The target is the large ribosomal subunit protein uL22 from Phycisphaerae, possibly a single domain of it, and the binder is a nanobody numbered sequentially along its chain.

Target sequence: MPYTNVHRGARISPTKVRPVMDLIRSKPIDQADSILRMCKRRAAVYILRALDAARENARSAGDLTSDQMRRLVVSDARVDSGPTMKRFQPKDRGRAHAIKKRTSHITIAVDVK
Starting binder sequence: EVQLVESGGGLVQPGGSLRLSCAASGRIDDSYILGWYRQAPGKGRELVAGILPALSVTGYADSVKGRFTISRDNAKNTLYLQMNSLRPEDTAVYYCAFLYIGSEDDDDDDYDYWGQGTLVTVSS

In silico complex, binder last:
């Protein structure tokens, strides 16, 4: 049974998240954790939060031994487009212009291999 | 500031091989994912393969695992995609991209670099 976490509305574009997700997909959870912690960038931060939450879901369920917890792998790593937010930034002479802020829904699942 | 130029596309028979190259015209720091994307007719652009050079980690779309290999020659500032055992569904325009992940700023899209694309056609 996979243990899943979804981080909705992450303030980062799906295009930035997908490549990092592909780096960790199917990797042992400890290796994925190491990859994400060494990558000190925004995409890795959001993904690491989701990974930690999925690991805690697995621990809290109480169905796994310590050895099984160590054998968890990233069984699903996907990103979906979230809402695009419109923002206005002030410019010189008081003129504002619209910018778009993309968001992502980040899904991480872990399972025993 | 950085320009990406893809080459190596073309027409190949199923089961064949191609090697794509992406020459970069400037230096970037290690805050980028270097990747190959593709866009088939009528579909969105999808990641094929990526590398995070700071960690020497690679990743692949499931559809290409075992057939495609991403690599980098840092001395030549060039990214490669070796494509083996090509299938008709691999037909697409292939794009090289350097995607910025180097800060916690909200507007990091402004630092991405994309090439113009190279067409790969796999057909009998």
């Amino acid at each position: 049974m996979p243990y899943t976490n979804v981080h909705r509305g992450a303030r980062i574009s799906p295009t930035k998240v997908r490549p990092v997700m592909d780096l960790i997909r199917s990797k042992p959870i400890d290796q994925a954790d190491s990859i994400l912690r060494m990558c000190k960038r925004r995409a890795a931060v959001y993904i690491l939060r989701a990974l930690d939450a999925a690991r805690e879901n697995a621990r809290s369920a109480g169905d796994l031994t310590s050895d099984q917890m160590r054998r968890l792998v990233v069984s699903d790593a996907r990103v979906d487009s979230g809402p695009t937010m419109k923002r206005f930034q002030p410019k010189d002479r008081g003129r504002a212009h619209a910018i778009k802020k993309r968001t992502s829904h980040i899904t991480i699942a872990v399972d025993v291999k | 500031e950085v320009q990406l130029v893809e080459s190596g596309g073309g027409l190949v028979q199923p089961g064949g091989s191609l090697r794509l190259s992406c020459a970069a015209s400037g230096r970037i720091d290690d805050s980028y994912i270097l990747g190959w994307y593709r866009q088939a007719p009528g579909k969105g652009r999808e990641l094929v393969a990526g590398i995070l050079p700071a960690l020497s980690v690679t990743g692949y779309a499931d559809s290409v695992k075992g057939r495609f290999t991403i690599s980098r020659d840092n001395a030549k500032n060039t990214l490669y995609l070796q494509m083996n055992s090509l299938r008709p569904e691999d037909t697409a325009v292939y794009y090289c991209a350097f995607l910025y992940i180097g800060s916690e700023d909200d507007d990091d899209d402004d630092y991405d670099y994309w090439g113009q694309g190279t067409l790969v056609t796999v057909s009998s």

The complexes were modelled, and whether each change helped or hurt binding was likewise computed; no measurement has confirmed either.

## Trial 1: positions 101 and 102

The starting design served as the first template. The replacements, isoleucine 101 to leucine and glycine 102 to alanine, were neighbors in CDR3, the binder's third binding loop. Ile101 had packed against the target's Arg41, and Gly102 had only grazed it. The variant's predicted affinity decreased relative to the template, which was kept. No reliable pose emerged, so new contacts cannot be described. Leucine is as greasy as isoleucine but branches differently, so shape may have mattered more than hydrophobicity.

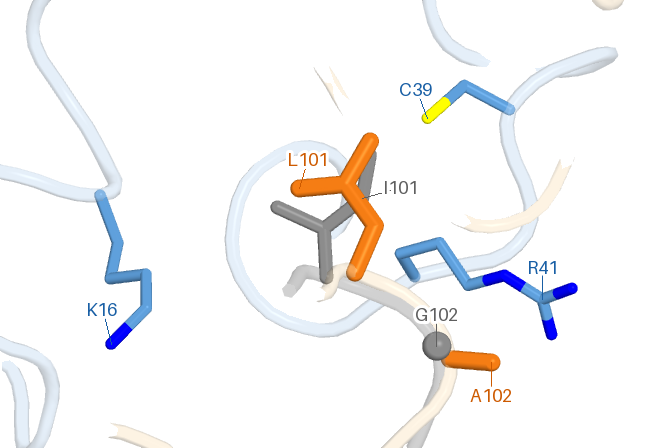
Isoleucine 101 to leucine and glycine 102 to alanine, laid onto the earlier pose, with the old side chains gray, the new ones orange and the target's Lys16, Cys39 and Arg41 blue. In every panel, a dashed line is a polar contact in that particular model; the discussion ignores those that don't recur across predictions.

## Trial 2: positions 33 and 101

Isoleucine 33 to leucine, in CDR1, was combined with isoleucine 101 to leucine. In the template, Ile33 lay against the target's Pro19 and Val20, and Ile101 against Arg41. Grafting the pair onto the template was predicted to loosen its grip on the target, and the template stayed in place. The model could not settle the variant's pose. Both replacements preserved hydrophobicity and altered only branching, which again suggests sensitivity to side-chain shape, though the two effects cannot be separated.

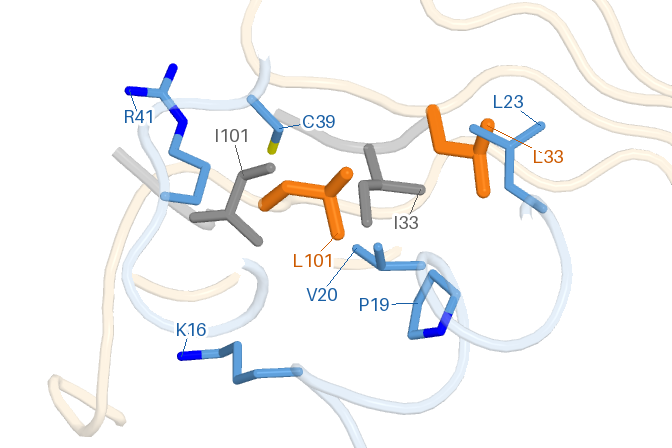
Isoleucine 33 to leucine and isoleucine 101 to leucine, near the target's Pro19, Val20, Leu23 and Arg41.

## Trial 3: positions 100, 101 and 102

Three adjacent CDR3 residues changed: tyrosine 100 to valine, isoleucine 101 to valine and glycine 102 to alanine. Tyr100 had made slight contact with the target's Lys16, Ile101 had packed on Arg41, and Gly102 had brushed Arg41. In silico, the trio should raise affinity for the target by a large margin, and it became the new template.

The binder shifted in its modelled pose. Val101 now packed on Lys40, while Val100 touched Arg41 lightly and Ala102 had no steady contact. Elsewhere, Asp29 formed a salt bridge with Lys40, and Ser31 exchanged its hydrogen bond to Arg41 for packing and a backbone-to-backbone hydrogen bond at Lys40. Glu104 no longer packed on Arg42. The new pairing of opposite charges may have helped, but no single replacement can take the credit.

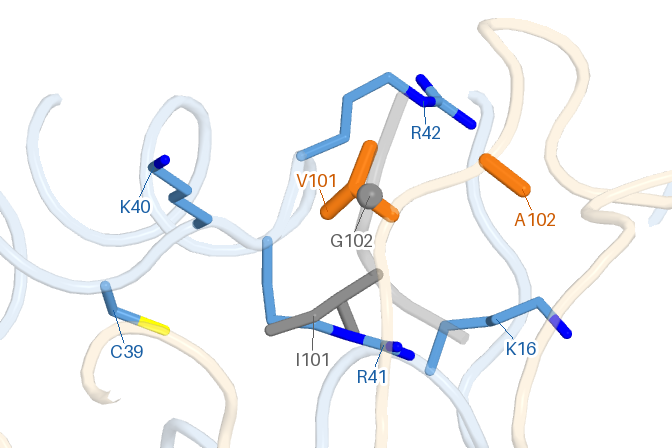
Isoleucine 101 to valine and glycine 102 to alanine, with the target's Lys40, Arg41 and Arg42 among the residues drawn.

## Trial 4: positions 52 and 106

Leucine 52 to arginine, in CDR2, was paired with aspartate 106 to lysine, in CDR3. Leu52 had packed among the target's Ile35, Met38 and Cys39; Asp106 had lightly touched Arg11 and Arg42. Binding was predicted to deteriorate sharply versus the template, which was retained. The variant had no dependable pose. A likely reason is that both replacements brought positive charge to a target surface already rich in lysine and arginine.

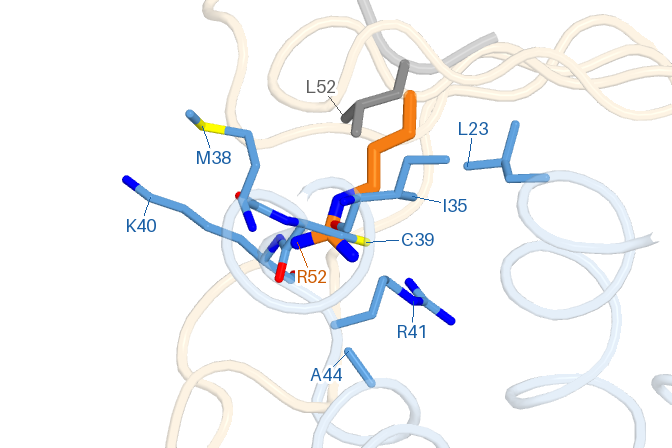
Leucine 52 to arginine, laid onto the earlier pose, near the target's Leu23, Ile35, Met38 and Cys39.

## Trial 5: positions 33 and 51

Isoleucine 33 to threonine was joined by isoleucine 51 to tyrosine, in CDR2. Ile33 now packed against the target's Pro19, Val20, Leu23 and Cys39, whereas Ile51 barely met Leu23. The variant's predicted affinity decreased greatly relative to the template, which did not change. Its placement was too uncertain to assign contacts. Threonine is more polar than isoleucine and probably suited those largely hydrophobic neighbors less well; the share due to Tyr51 is unknown.

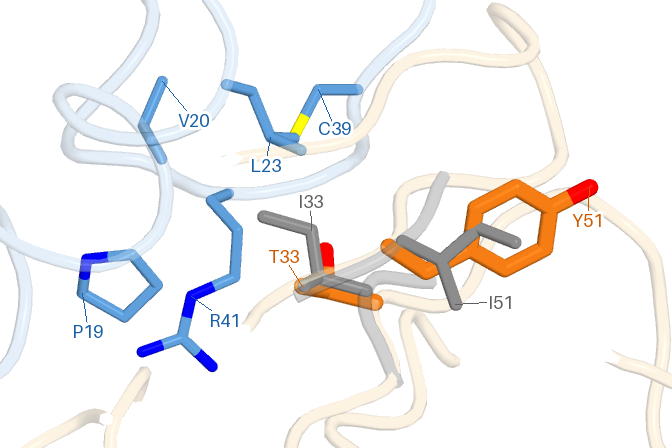
Isoleucine 33 to threonine and isoleucine 51 to tyrosine, laid onto the earlier pose, near the target's Pro19, Val20, Leu23 and Cys39.

## Trial 6: positions 50 and 109

Glycine 50 to valine, in CDR2, accompanied aspartate 109 to histidine, in CDR3. Gly50 had made only light contact with the target's Leu23, while Asp109 had packed on Lys16. Grafting both onto the template was predicted to improve its grip on the target, and the variant was carried forward.

Val50 packed on Pro19, Asp22 and Leu23, and Leu52 also gained packing on Leu23. In return, His109 merely grazed Lys16, Ser31 lost its backbone hydrogen bond with Lys40, and Ile33 lost Pro19. The added hydrophobic side chain at position 50 is a plausible source of the gain, though the trial did not isolate it.

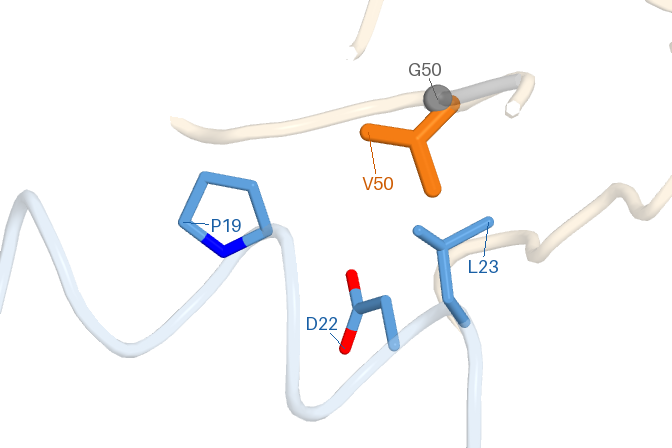
Glycine 50 to valine, near the target's Pro19, Asp22 and Leu23.

## Trial 7: positions 33, 52 and 99

This variant combined isoleucine 33 to valine, leucine 52 to glycine and, in CDR3, leucine 99 to asparagine. Ile33 had packed on the target's Leu23 and Cys39, Leu52 on Leu23, Ile35 and Met38, and Leu99 on Pro19 and Arg41. In silico, the combination should lower affinity for the target considerably, so the template remained. No trustworthy pose was found. All three replacements removed hydrophobic bulk, the probable common cause.

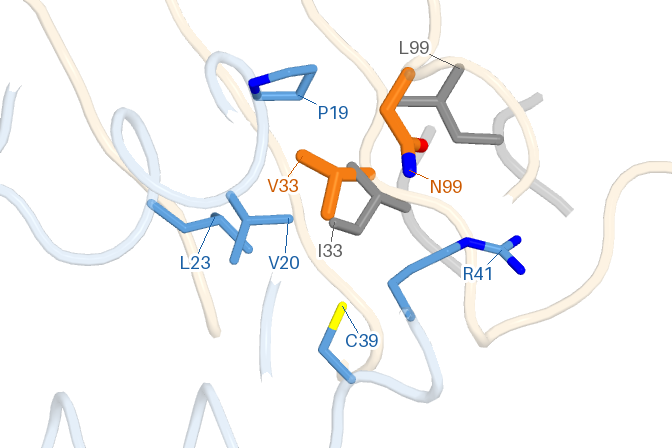
Isoleucine 33 to valine and leucine 99 to asparagine, near the target's Pro19, Leu23, Cys39 and Arg41.

## Trial 8: positions 29 and 106

Aspartate 29 to valine, in CDR1, was tested with aspartate 106 to glycine, in CDR3. Asp29 had no steady contact in this template, and Asp106 only skimmed the target's Lys101. Binding was predicted to improve over the template, and the variant replaced it.

Neither new residue held a steady contact. The gains lay elsewhere: Val101 packed on Arg41, and Asp110 both packed on Arg41 and formed a salt bridge with it. Val50 lost its packing on Pro19. The opposite charges of Asp110 and Arg41 may explain some of the benefit, but the contacts do not show how the replacements produced it.

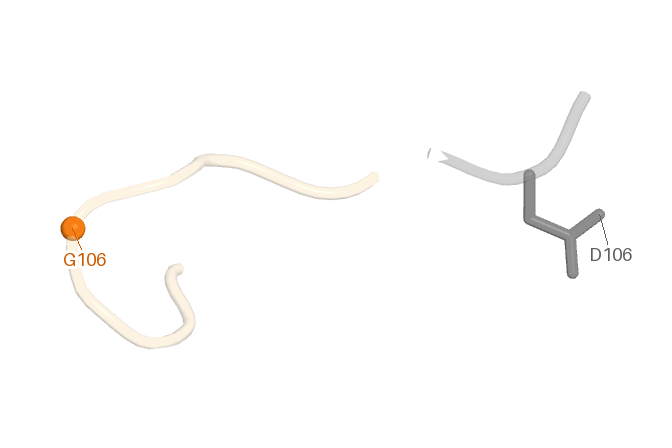
Aspartate 106 to glycine, with the old binder laid onto the new pose and no target residue close enough to be drawn.

## Trial 9: positions 57, 59 and 110

Two CDR2 replacements, valine 57 to isoleucine and glycine 59 to serine, joined aspartate 110 to glycine in CDR3. Val57 had packed on the target's Leu23 and Ile35, and Gly59 had skimmed Asp22 and Leu23. Asp110 had packed on Arg41 and Arg42, with a salt bridge to the former and a side-chain hydrogen bond to the latter's backbone. The variant's predicted affinity decreased markedly relative to the template, which was kept.

The pose shifted. Ile57 kept only Ile35; Ser59 packed on Leu23 and hydrogen-bonded to Asp22's backbone; Gly110 lightly touched Thr15 and Lys16. Tyr32 gained contacts with Lys40 and Arg41, yet Leu47 and Leu52 each lost packing. Losing the negative charge opposite Arg41 is one likely factor.

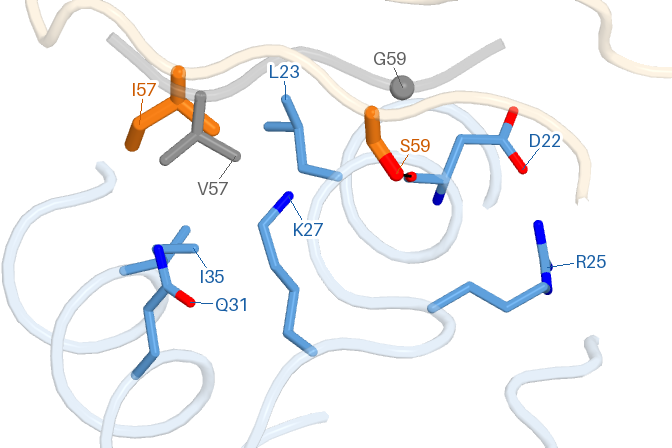
Valine 57 to isoleucine and glycine 59 to serine, near the target's Asp22, Leu23, Lys27 and Ile35.

## Trial 10: positions 50, 100 and 101

Valine 50 to glycine and valine 100 to tyrosine restored starting residues, while valine 101 to threonine was new. Val50 had packed on the target's Asp22 and Leu23, and Val101 on Lys40 and Arg41; Val100 had used its backbone to hydrogen-bond to Arg41. Grafting the three onto the template was predicted to loosen its grip on the target severely, so they were not carried forward.

Gly50 barely reached Leu23, and Leu52 lost its packing there. Tyr100 preserved the backbone bond, and Thr101 gained hydrogen bonds to the backbones of Lys40 and Arg42. These polar gains apparently did not repay the lost hydrophobic contact.

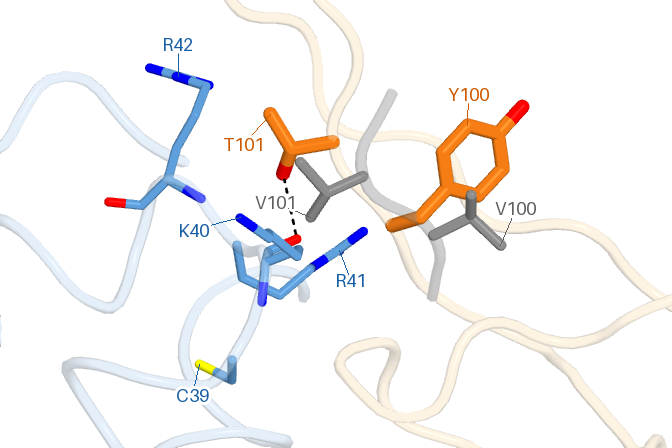
Valine 101 to threonine and valine 100 to tyrosine, near the target's Lys40, Arg41 and Arg42.

## Trial 11: positions 52, 57 and 110

Leucine 52 to asparagine was combined with valine 57 to isoleucine and aspartate 110 to glycine. Leu52 had packed on the target's Leu23, Ile35 and Met38, and Val57 on the first two. Asp110 had bridged to Arg41 and bonded to Arg42's backbone. In silico, this set should lower affinity for the target substantially, and the template stood. The resulting pose was unreliable. Asparagine's polarity among hydrophobic residues and the missing charge at 110 both offer reasonable explanations.

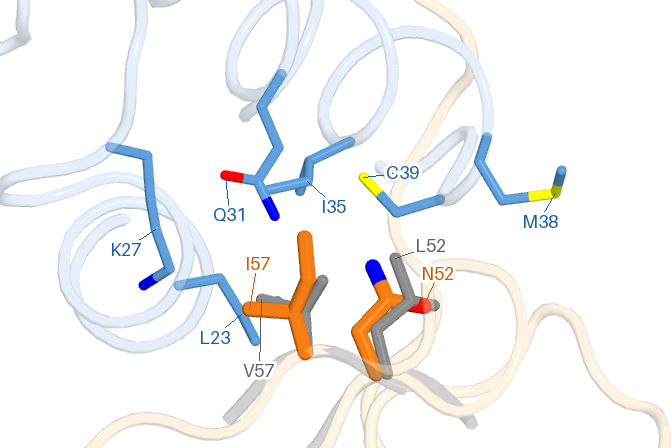
Valine 57 to isoleucine and leucine 52 to asparagine, laid onto the earlier pose, near the target's Leu23, Ile35 and Met38.

## Trial 12: positions 50, 101 and 111

Valine 50 to glycine and valine 101 to threonine were joined by tyrosine 111 to aspartate, in CDR3. Val50 had packed on the target's Asp22 and Leu23, Val101 on Lys40 and Arg41, and Tyr111's backbone had hydrogen-bonded to Arg41. Binding was predicted to deteriorate strongly versus the template, which remained in use.

Gly50 hardly touched Leu23, Thr101 bonded to Lys40's backbone, and Asp111 had no steady contact. Ser31 and Ile33 gained packing, but Leu52 lost Leu23 and Asp110 lost both its packing and salt bridge at Arg41. Weaker hydrophobic and charge contacts together probably account for the decline.

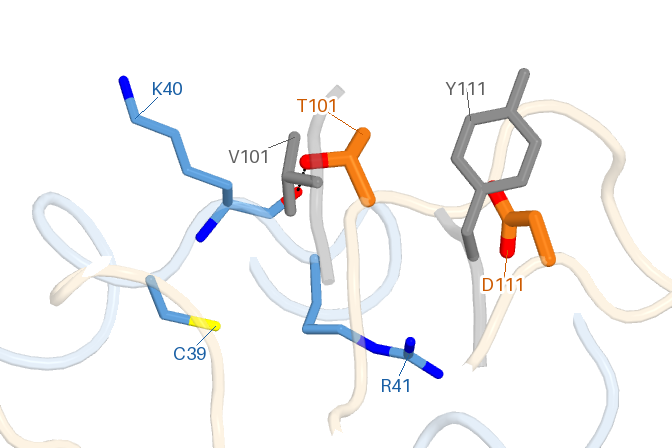
Valine 101 to threonine and tyrosine 111 to aspartate, near the target's Cys39, Lys40 and Arg41.

## Trial 13: positions 55 and 111

Leucine 55 to isoleucine, in CDR2, accompanied tyrosine 111 to histidine. Leu55 had packed on the target's Ser34, Ile35 and Met38, and Tyr111 had supplied a backbone hydrogen bond to Arg41. The variant's predicted affinity decreased heavily relative to the template, which was unchanged. In a shifted pose, Ile55 lost Ser34 and His111 lost its bond. Leu52 also left Ile35 and Met38, and Ala54 left Met38. Leucine's different branching may fit position 55 better, but the shared loss prevents a firm assignment.

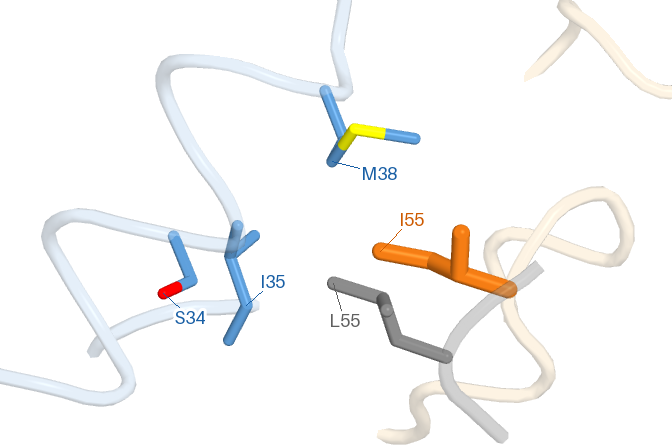
Leucine 55 to isoleucine, near the target's Ser34, Ile35 and Met38.

## Trial 14: positions 101 and 110

Valine 101 to glutamate and aspartate 110 to tryptophan altered two CDR3 contacts. Val101 had packed on the target's Lys40 and Arg41; Asp110 had bridged to Arg41 and bonded to Arg42's backbone. Grafting them onto the template was predicted to loosen its grip on the target badly, and the template was retained.

Glu101 just grazed Arg41, while Trp110 packed on Lys16. Leu99 exchanged packing on Arg41 for a backbone hydrogen bond, and Tyr111 lost its own. Tryptophan could not replace aspartate's negative charge, and Glu101 formed no salt bridge to compensate.

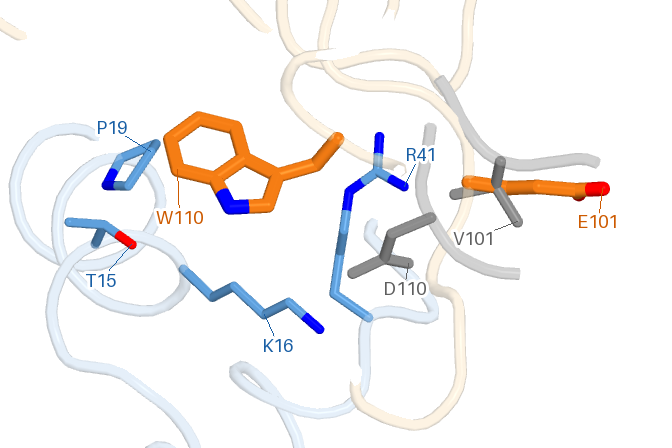
Aspartate 110 to tryptophan and valine 101 to glutamate, with the old binder laid onto the new pose, near the target's Lys16 and Arg41.

## Trial 15: positions 50, 59 and 112

The replacements were valine 50 to methionine, glycine 59 to arginine and, in CDR3, aspartate 112 to tryptophan. Val50 had packed on the target's Asp22 and Leu23, which Gly59 only skimmed; Asp112 had formed salt bridges with Lys16 and Arg41. In silico, the trio should lower affinity for the target greatly, leaving the template in force. Its pose was unresolved. Tryptophan has no negative charge to pair with those basic residues, a probable contributor.

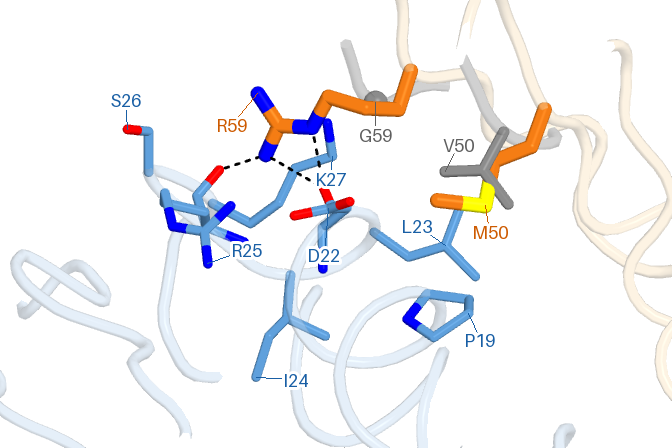
Glycine 59 to arginine and valine 50 to methionine, near the target's Asp22, Leu23 and Lys27.

## Trial 16: positions 51 and 59

Isoleucine 51 to leucine was paired with glycine 59 to serine. Ile51 had only light contact with the target's Leu23, and Gly59 with Asp22 and Leu23. Binding was predicted to deteriorate considerably versus the template, which persisted. Leu51 touched Leu23 as lightly as before. Ser59 gained hydrogen bonds to the backbones of Asp22 and Leu23 and to Lys27, but Leu47 lost Pro19 and Asp110 lost its packing on Arg42. These modest losses do not fully explain so large a drop.

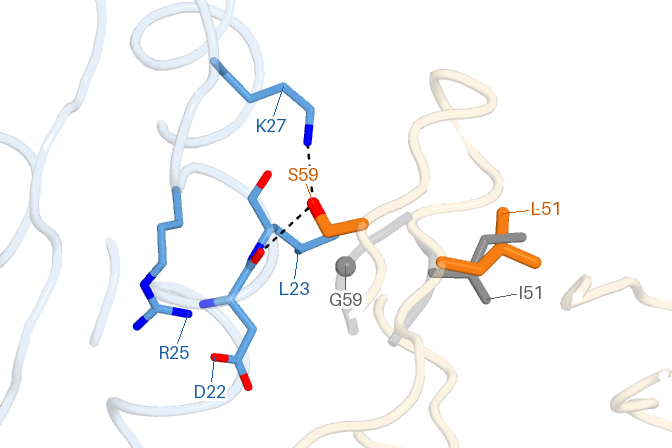
Glycine 59 to serine and isoleucine 51 to leucine, near the target's Asp22, Leu23 and Lys27.

## Trial 17: positions 33, 50 and 54

Isoleucine 33 to leucine and valine 50 to glycine were joined by alanine 54 to serine, in CDR2. Ile33 had packed on the target's Leu23 and Cys39, Val50 on Asp22 and Leu23, and Ala54 on Met38. The variant's predicted affinity decreased greatly relative to the template, which was kept. No pose could be trusted. Glycine removed hydrophobic bulk and serine added polarity, either of which may have weakened this greasy patch.

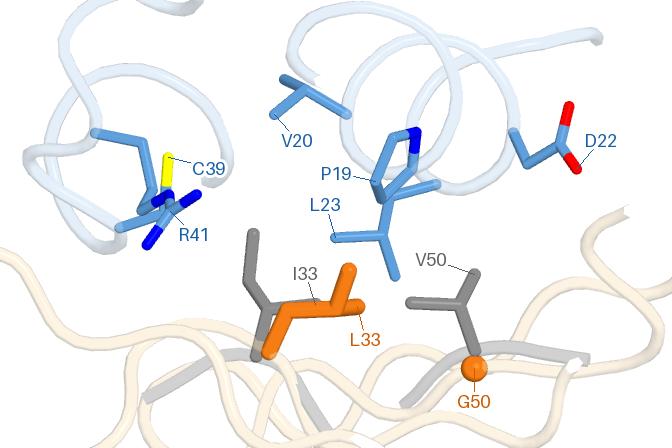
Isoleucine 33 to leucine and valine 50 to glycine, laid onto the earlier pose, near the target's Val20, Asp22, Leu23 and Cys39.

## Trial 18: positions 111 and 112

Tyrosine 111 to valine and aspartate 112 to glutamate were neighbors in CDR3. Tyr111's backbone had hydrogen-bonded to the target's Arg41, and Asp112 had formed salt bridges with Lys16 and Arg41. Grafting both onto the template was predicted to loosen its grip on the target, and the template was not replaced. Yet Val111 kept the backbone bond and Glu112 kept both salt bridges, so the listed contacts do not explain the result.

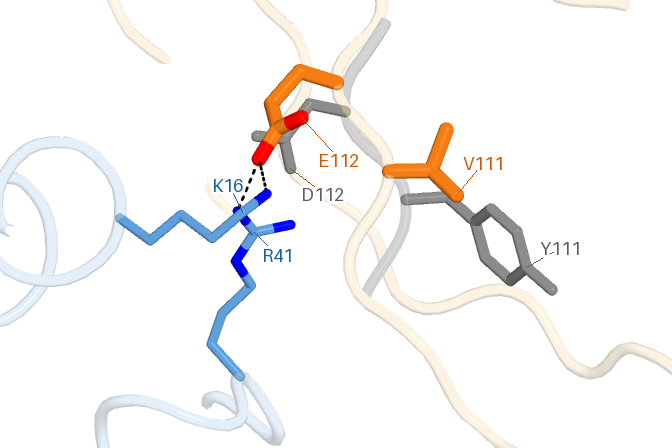
Aspartate 112 to glutamate and tyrosine 111 to valine, near the target's Lys16 and Arg41.

## The final design

The variant from Trial 8 was the overall best, predicted to bind far better than the starting design. It carried Val29, Val50, Val100, Val101, Ala102, Gly106 and His109, and its modelled interface was confident.

Final binder sequence: EVQLVESGGGLVQPGGSLRLSCAASGRIVDSYILGWYRQAPGKGRELVAVILPALSVTGYADSVKGRFTISRDNAKNTLYLQMNSLRPEDTAVYYCAFLVVASEDGDDHDYDYWGQGTLVTVSS

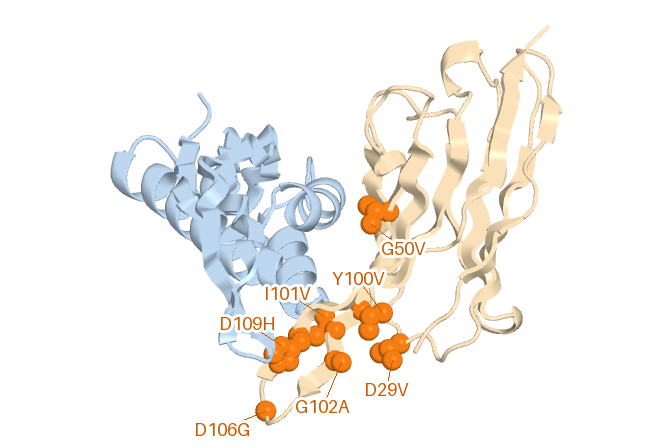
The whole final complex, with the target pale blue, the binder pale orange and the side chains that differ from the start shown as orange spheres.

## What this target wants from a binder

The predictions favor a hydrophobic surface from CDR1 and CDR2 against the target's Pro19, Leu23, Ile35, Met38 and Cys39. Ile33, Val50, Leu52, Ala54, Leu55 and Val57 supplied it, with help from Leu47 in the framework and Leu99 in CDR3. At position 52, arginine, glycine and asparagine all accompanied large predicted losses. At 33, leucine, valine and threonine fared poorly, and at 50, so did a return to glycine or a change to methionine. Each was tested only in combination, so these are cautions rather than isolated effects.

Facing the basic cluster of Lys16, Lys40, Arg41 and Arg42, the predictions favor aspartate at 110 and 112. Glycine or tryptophan at 110, and tryptophan at 112, came with large losses; glutamate at 112 kept the salt bridges but still appeared in a weaker variant. Position 101 seems to want compact, hydrophobic valine: variants with leucine, threonine or glutamate there all ranked lower. Tyrosine is the safer choice at 111, although its recorded contact comes from the backbone.

What to avoid is added positive charge near the basic cluster, polar or missing side chains in the hydrophobic patch, and trust in hydrogen bonds alone. Serine at 59 and threonine at 101 both gained them in variants predicted to bind much less well.